# A nanobody against a tRNA-binding domain-containing protein

The starting design is a 116-residue nanobody that sets all three of its CDR loops against the target, a eukaryotic tRNA-binding domain-containing protein, or possibly one domain of it. Every structure and outcome here comes from prediction, and none has been measured.

Target sequence: MDIRVGRIVSCEKHPDADALYVEHIDVGEAEGPRTIVSGLVKYVPLEEMQNRAVVIIANLKPRNMRGIKSNGMVLCASNEEHTAVEPLTPPEGAAVGERVWFGEASEQGEPAKPNQVDKKKMFEEVQPLLRTDGARVAGFNGQQMMTSAGPVTVASLAEARIS

Starting nanobody: QVQLQESGGGLVQPGGSLRLSCAASGDVFSILEMGWYRQSPGKQRELVATITKGGITRHVYSVKGRFTISRENAKNAWYLQMNSLKPEDTGVYYCHALDLQLLESWGQGTQVTVSS

The two are predicted to dock like this:
């Protein structure tokens, strides 16, 4: 999977879907921000979405969401009843567009390559292992999700699913 | 994954009523929005009504005042009450769910036929 630090440069409610935001997210690409749709209206106020640092999956098949094409997924932690959903937060200093890794930097002899991932199917196999730990650090199979500026975290949801 | 099963379709006369039901199973806590779509003969599938997890409803203009979407959280079900049915309401009605990952789930459809 291609997982990157991004920044929401603008966000608005989807005009035809009351549960959805439409975000334009800078992921370091020359073409400019991506359009990504997310189901966060109930969980994150619109004003808190603006200029927010996020973590995205950049290599998913685009999906048409009520007439708007979504070109990725904003990763969030959620509790089992889905009463709380929190976007993953890169640490201050993480560069827009940088790819995240899991575990120690010295263990990255060959990071997961985007072309080794059957985009949709590989996410479905990986997702059960994506969780926050007891210290609210995002991780995969017990290994921390890292940026050049440190680990990716969430505001409150420890030991929670990430999706 | 969420699995959806519709029921309640049938043949009715103009002016009649039907109530469609959709039962959901699987990862039902992940559902953000529930809805109904329909496909009339010779036309594309179109939205009829939606209800969010928080209870916000939306109905398309052609059914406003005649159809009402509702949900029953304890049964993981939602309904479409269809009153004052017209021949143009004829079609296959599909229930629809949208989850937190924005995956869409569809039922197999139930036929509604409005004719004299």
């Amino acid at each position: 999977m291609d997982i990157r630090v991004g920044r929401i440069v603008s966000c608005e409610k989807h005009p035809d879907a009351d549960a959805l935001y439409v975000e334009h997210i800078d992921v370091g690409e020359a073409e400019g921000p991506r359009t990504i749709v997310s189901g966060l209206v109930k969980y994150v106020p619109l004003e808190e979405m603006q200029n927010r640092a996020v973590v995205i999956i950049a290599n998913l098949k685009p999906r048409n969401m009520r007439g708007i094409k979504s070109n990725g997924m904003v990763l969030c932690a959620s509790n089992e009843e889905h009463t709380a959903v929190e976007p993953l937060t890169p640490p201050e200093g993480a560069a827009v567009g940088e790819r995240v890794w899991f575990g120690e930097a010295s263990e990255q002899g060959e990071p997961a390559k985007p072309n080794q991932v059957d985009k949709k199917k590989m996410f479905e196999e990986v997702q059960p292992l994506l969780r926050t730990d007891g210290a609210r650090v995002a991780g995969f199979n017990g290994q921390q999700m890292m940026t050049s500026a440190g680990p990716v975290t969430v505001a409150s949801l420890a030991e929670a699913r990430i999706s | 994954q969420v699995q959806l099963q519709e029921s309640g379709g049938g043949l009715v006369q103009p002016g009649g009523s039907l109530r469609l039901s959709c039962a959901a199973s699987g990862d039902v806590f992940s559902i953000l929005e529930m809805g109904w779509y329909r496909q009339s003969p010779g036309k594309q599938r179109e939205l009829v009504a939606t209800i969010t997890k928080g209870g916000i409803t939306r109905h398309v203009y052609s059914v406003k005042g005649r159809f009402t979407i509702s949900r029953e959280n304890a049964k993981n079900a939602w309904y479409l009450q269809m009153n004052s049915l017209k021949p143009e309401d004829t079609g296959v009605y599909y229930c629809h769910a949208l989850d937190l990952q924005l995956l869409e789930s569809w039922g197999q459809g139930t036929q509604v036929t409005v004719s004299s």

Residues are numbered sequentially along each chain, not by an antibody scheme. CDR1 lies against the target's Gly39, Tyr43 and Glu81, while CDR2 meets an acidic target loop running from Pro15 to Asp18. CDR3 covers a hydrophobic patch formed by the target's Leu20, Val37 and Met65.

## Charged side chains in CDR1 and CDR2

What happens when the nanobody's Asp27 is changed to Arg?

Predicted affinity is lower than for the parent, meaning the best design so far. Asp27, in CDR1, forms a salt bridge with the target's Arg161, and the variant cannot be placed with confidence. Putting one positive charge opposite another is a likely cause.

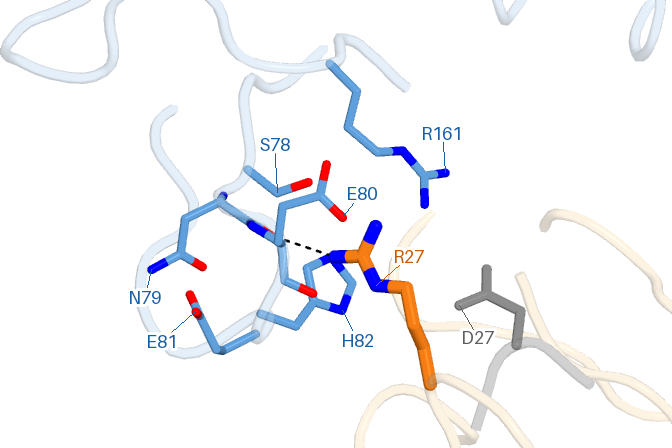
Asp27 to Arg near the target's Glu81 and Arg161, with the old side chain gray, the new one orange and target residues blue. Each close-up shows one of several predicted models, with close polar atoms joined by dashes; the text counts only contacts that most of the models share.

How does Lys53 to Tyr fare in CDR2?

It is predicted to be neutral, and the parent stays. Lysine's hydrogen bond to the backbone of the target's His82 gives way to tyrosine packing against the target's Lys42, apparently an even trade.

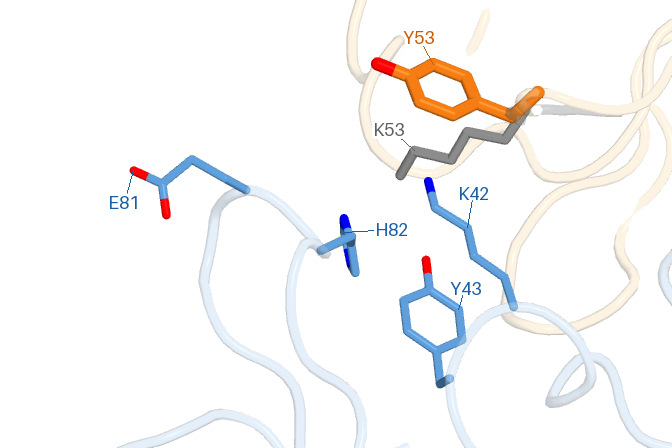
Lys53 to Tyr beside the target's Lys42, Tyr43 and His82.

What about Arg58 to Ser, further along CDR2?

This substitution is predicted to be deleterious. Arg58 engages the target's acidic loop through a hydrogen bond to the Pro15 backbone, packing against Asp16 and a salt bridge with Asp18. No reliable pose emerges with serine, which probably lacks both the reach and the charge.

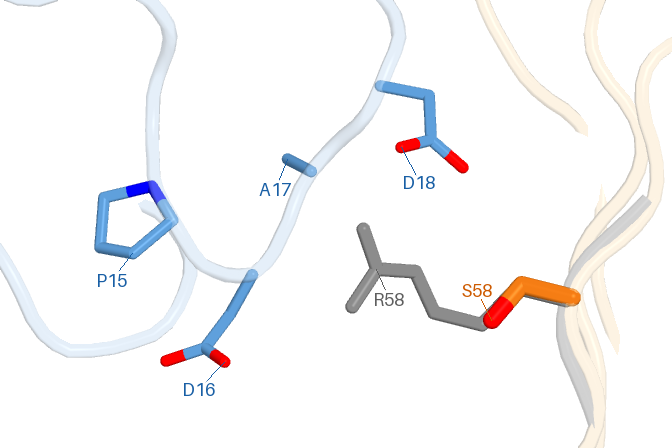
Arg58 to Ser, overlaid on the parent's pose, by the target's Pro15, Asp16 and Asp18.

And Arg58 to Lys?

Predicted affinity is again lower, and the nanobody's placement becomes uncertain. Lysine keeps the positive charge, so the fit to the target's acidic loop may also depend on arginine's flat guanidinium group, which can pack and donate hydrogen bonds at once.

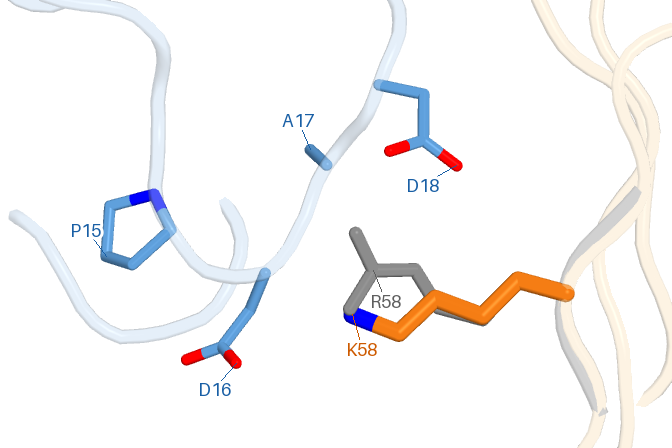
Arg58 to Lys, overlaid on the parent's pose, with the target's Pro15 through Asp18.

## CDR1 and CDR3 on the target's surface

What does Leu32 to Gly do in CDR1?

It is predicted to be damaging. Leu32 rests against the target's Gly39 and Tyr43, and without its side chain no convincing complex is modelled. Glycine presumably leaves a gap and may loosen the loop.

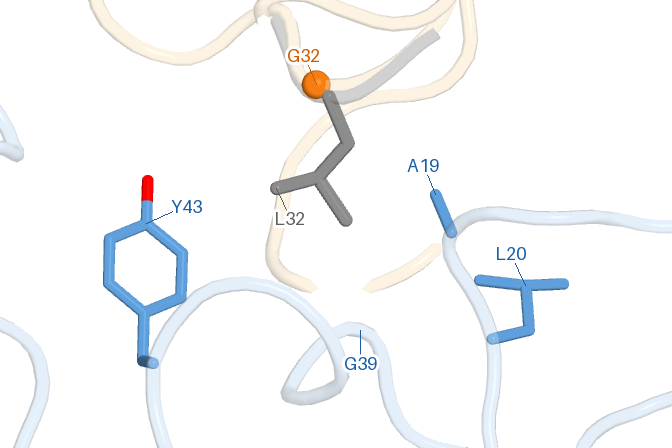
Leu32 to Gly, overlaid on the parent's pose, near the target's Gly39 and Tyr43.

How does the design respond to Gln101 to Asn in CDR3?

Predicted affinity is higher, and this variant becomes the parent. Glutamine lies against the target's Ser163 while its backbone bonds to the target's Arg63. Asparagine lacks that backbone bond here but makes a hydrogen bond to Ser163, suggesting that the shorter side chain positions its amide better.

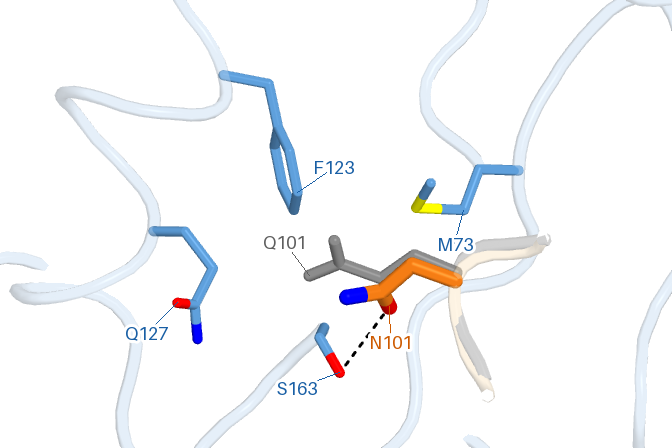
Gln101 to Asn among the target's Met73, Phe123 and Ser163.

What follows from Ser30 to His in CDR1?

This round's substitution is predicted to be strongly deleterious. Ser30 only grazes the target's His82, yet the histidine variant has no dependable pose. There may be too little room for a ring, though such a faint contact does not settle the cause.

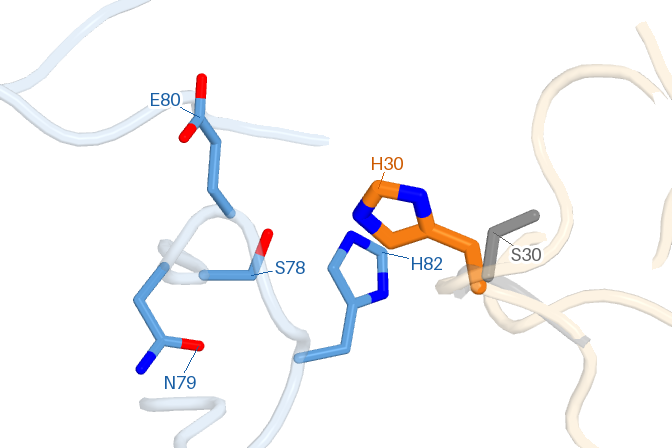
Ser30 to His, overlaid on the parent's pose, near the target's Glu80 and His82.

What is the effect of Leu98 to Tyr in CDR3?

It is predicted to be beneficial and is carried forward with Asn101. Like leucine, tyrosine sits against the target's Leu20 and Met65, and its ring may cover them more fully.

Elsewhere, the nanobody's Asn101 now touches the target's Met73, and the nanobody's Glu33 gains a hydrogen bond to the backbone of the target's Asp18. These gains seem to outweigh two costs: the negative charges of Glu33 and Asp18 draw close, and the nanobody's Leu102 loses its backbone bond to the target's Arg63.

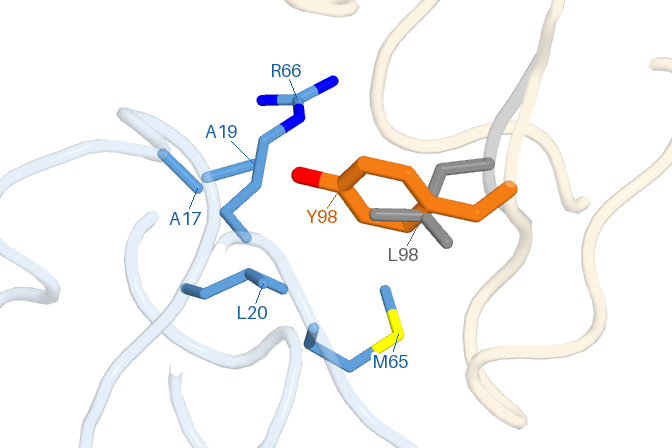
Leu98 to Tyr beside the target's Leu20, Met65 and Arg66.

## CDR2 and the acidic loop

How does this parent take Arg58 to Leu?

Predicted affinity is much lower, and the complex is no longer modelled with confidence. Leucine's nonpolar side chain can replace neither the salt bridge to the target's Asp18 nor the hydrogen bond to its Pro15, which probably explains the drop.

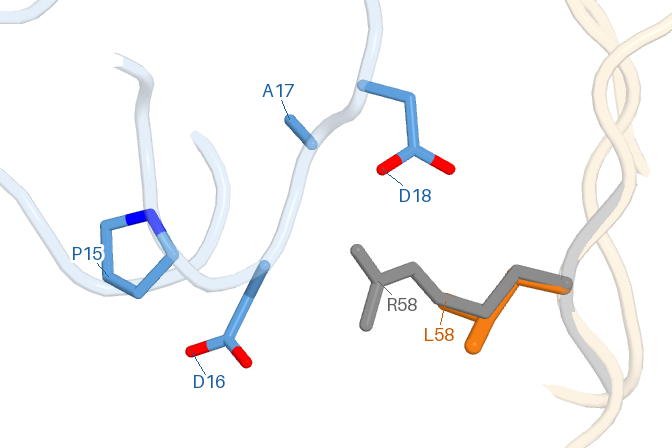
Arg58 to Leu, overlaid on the parent's pose, by the target's Pro15, Asp16 and Asp18.

What about its neighbour, with Thr57 to Glu?

The change is predicted to be tolerated but is not kept. Both side chains make only marginal contact with the target's Asp18, so the added negative charge may lie too far out to matter.

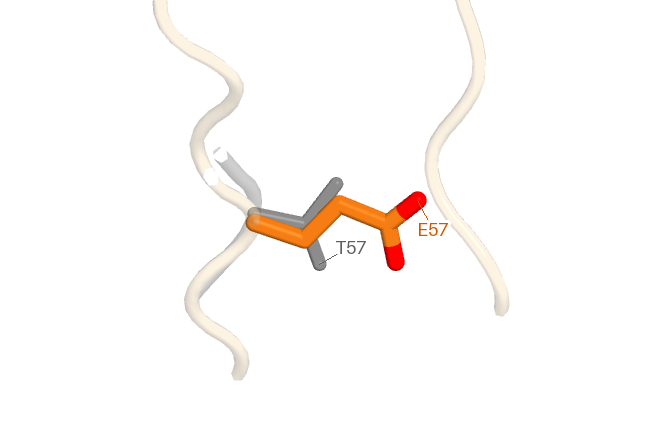
Thr57 to Glu, with no target residue close enough to be drawn.

## Along CDR3 and across to CDR1

Where does Asn101 to Ser leave the design?

Predicted affinity is about the same, so Asn101 stays. Asparagine's contacts with the target's Met73 and Ser163 are exchanged for packing against its Phe123 and a bond from serine's backbone to its Lys119. The nanobody's Leu100 and Leu103 also settle against the target's His82 and Lys119, respectively. The two arrangements appear comparable.

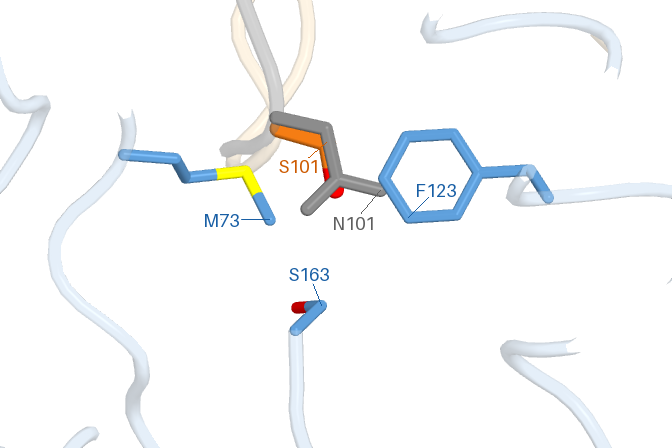
Asn101 to Ser among the target's Met73, Phe123 and Ser163.

What comes of Leu32 to Phe?

It is predicted to be severely damaging. In this parent, Leu32 lies against the target's Gly39, and the phenylalanine variant finds no trustworthy placement. Packing against glycine means approaching the target's backbone, where a rigid ring may not fit.

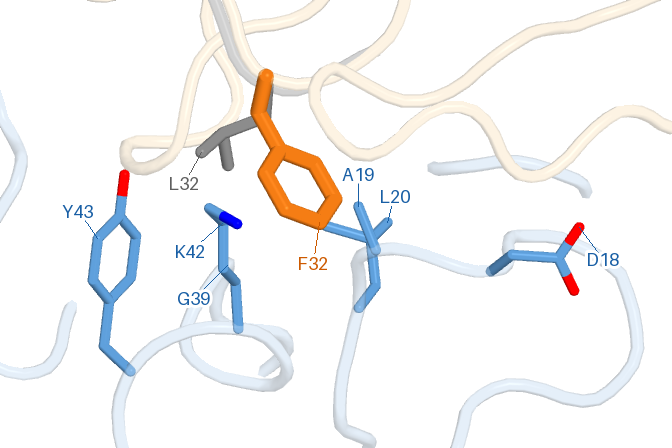
Leu32 to Phe, overlaid on the parent's pose, near the target's Gly39, Lys42 and Tyr43.

How does Glu104 to Lys play out in CDR3?

Predicted affinity is far lower, with the pose left in doubt. Glu104 merely brushes the target's Asn64, so its contacts do not explain the result. Repulsion from the target's Arg63 or Arg66 is one possibility.

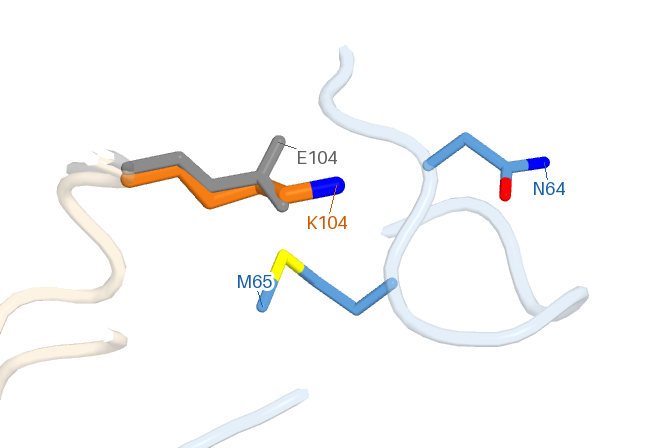
Glu104 to Lys, overlaid on the parent's pose, near the target's Asn64 and Met65.

What comes of Leu32 to Ile?

This substitution is predicted to be advantageous and joins Tyr98 and Asn101 in the parent. Isoleucine meets the target's Gly39 as leucine does, and the differences lie elsewhere. The nanobody's Lys53 now rests on the target's Lys42, and the backbones of its Asn101 and Leu102 both bond to the target's Arg63. The nanobody's Glu33 also no longer holds its charge close to the target's Asp18. Branching nearer the backbone may subtly reseat the nanobody.

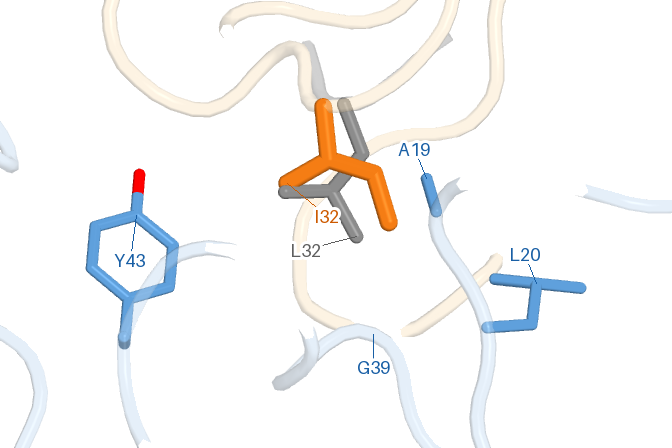
Leu32 to Ile near the target's Leu20, Gly39 and Tyr43.

## The hydrophobic patch and the adjoining loop

What happens with Leu102 to Gly in CDR3?

Predicted affinity is much lower. Leu102 nestles among the target's Leu20, Val37, Ser38 and Met65, and the variant cannot be positioned reliably. Glycine could in principle keep the backbone bond to the target's Arg63, so lost hydrophobic packing is the likelier cause.

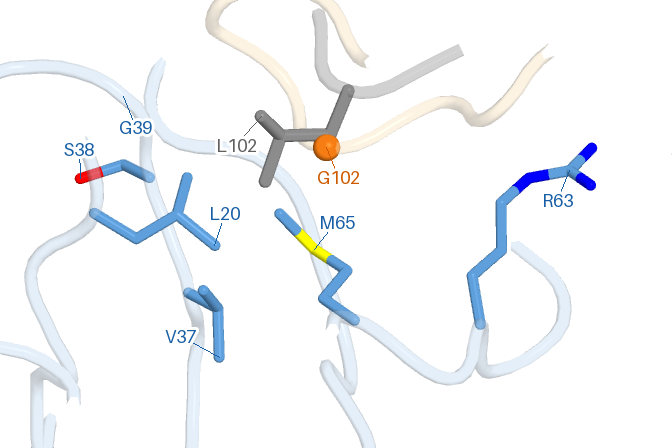
Leu102 to Gly among the target's Leu20, Val37, Ser38 and Met65.

And with Tyr98 to Ala?

The substitution is predicted to be highly deleterious. In this parent, Tyr98 forms a hydrogen bond to the backbone of the target's Arg66. The alanine variant yields no credible pose, plausibly because a methyl group can neither make that bond nor fill the space that leucine or tyrosine occupies.

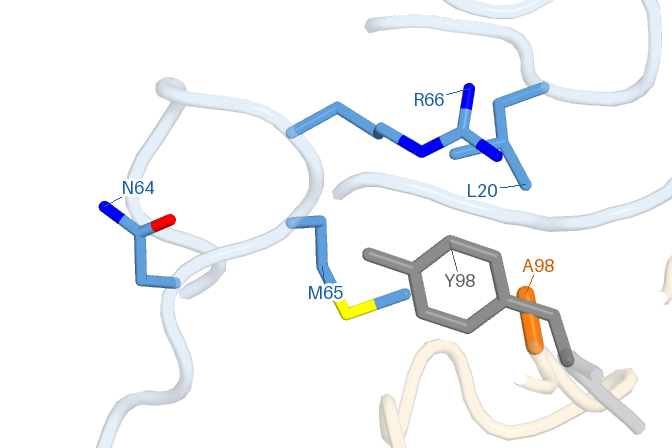
Tyr98 to Ala beside the target's Leu20, Met65 and Arg66.

How does Arg58 to Lys behave in the current parent?

Predicted affinity is far lower. Lysine this time keeps the bond to the target's Pro15 backbone and the salt bridge with its Asp18. However, packing against the target's Asp16 disappears, as does the backbone bond from the nanobody's Asn101 to the target's Arg63. These losses may not account for so large a drop, but they again suggest that charge alone is not enough.

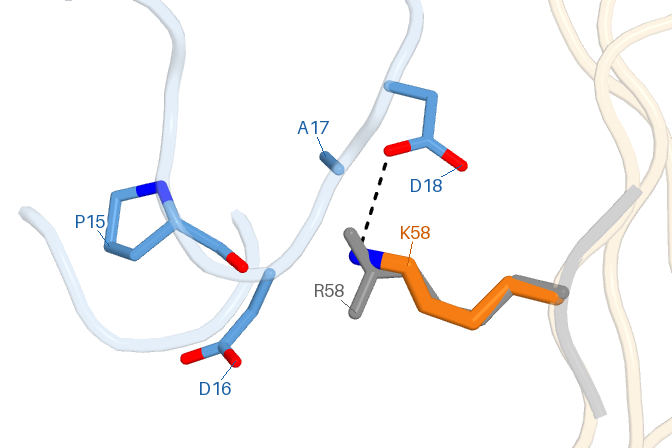
Arg58 to Lys by the target's Pro15, Asp16 and Asp18.

## The interface as a whole

The best design combines Leu32 to Ile, Leu98 to Tyr and Gln101 to Asn. Its predicted affinity is far higher than that of the starting nanobody, and its interface is modelled with confidence.

Best design: QVQLQESGGGLVQPGGSLRLSCAASGDVFSIIEMGWYRQSPGKQRELVATITKGGITRHVYSVKGRFTISRENAKNAWYLQMNSLKPEDTGVYYCHAYDLNLLESWGQGTQVTVSS

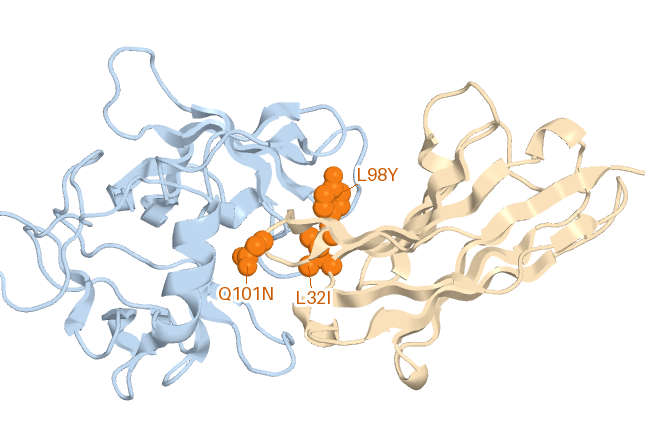
The whole complex, with the target pale blue, the nanobody pale orange and its changed side chains, Ile32, Tyr98 and Asn101, as orange spheres.

The predictions favor a binder anchored on both the target's acidic loop and its hydrophobic patch. At the loop they call for arginine at nanobody position 58, over serine, leucine or even lysine. At the patch they favor leucine at 102 and a large side chain at 98, preferably tyrosine, which can also bond to the target's backbone. Position 32 does best with a medium-sized aliphatic residue, isoleucine ahead of leucine, and 101 with a short polar one, asparagine or serine.

There is latitude for tyrosine at nanobody position 53 and glutamate at 57. The predictions argue against stripping the side chains at 32, 98 or 102, introducing histidine at 30 or phenylalanine at 32, and reversing the negative charges at 27 or 104.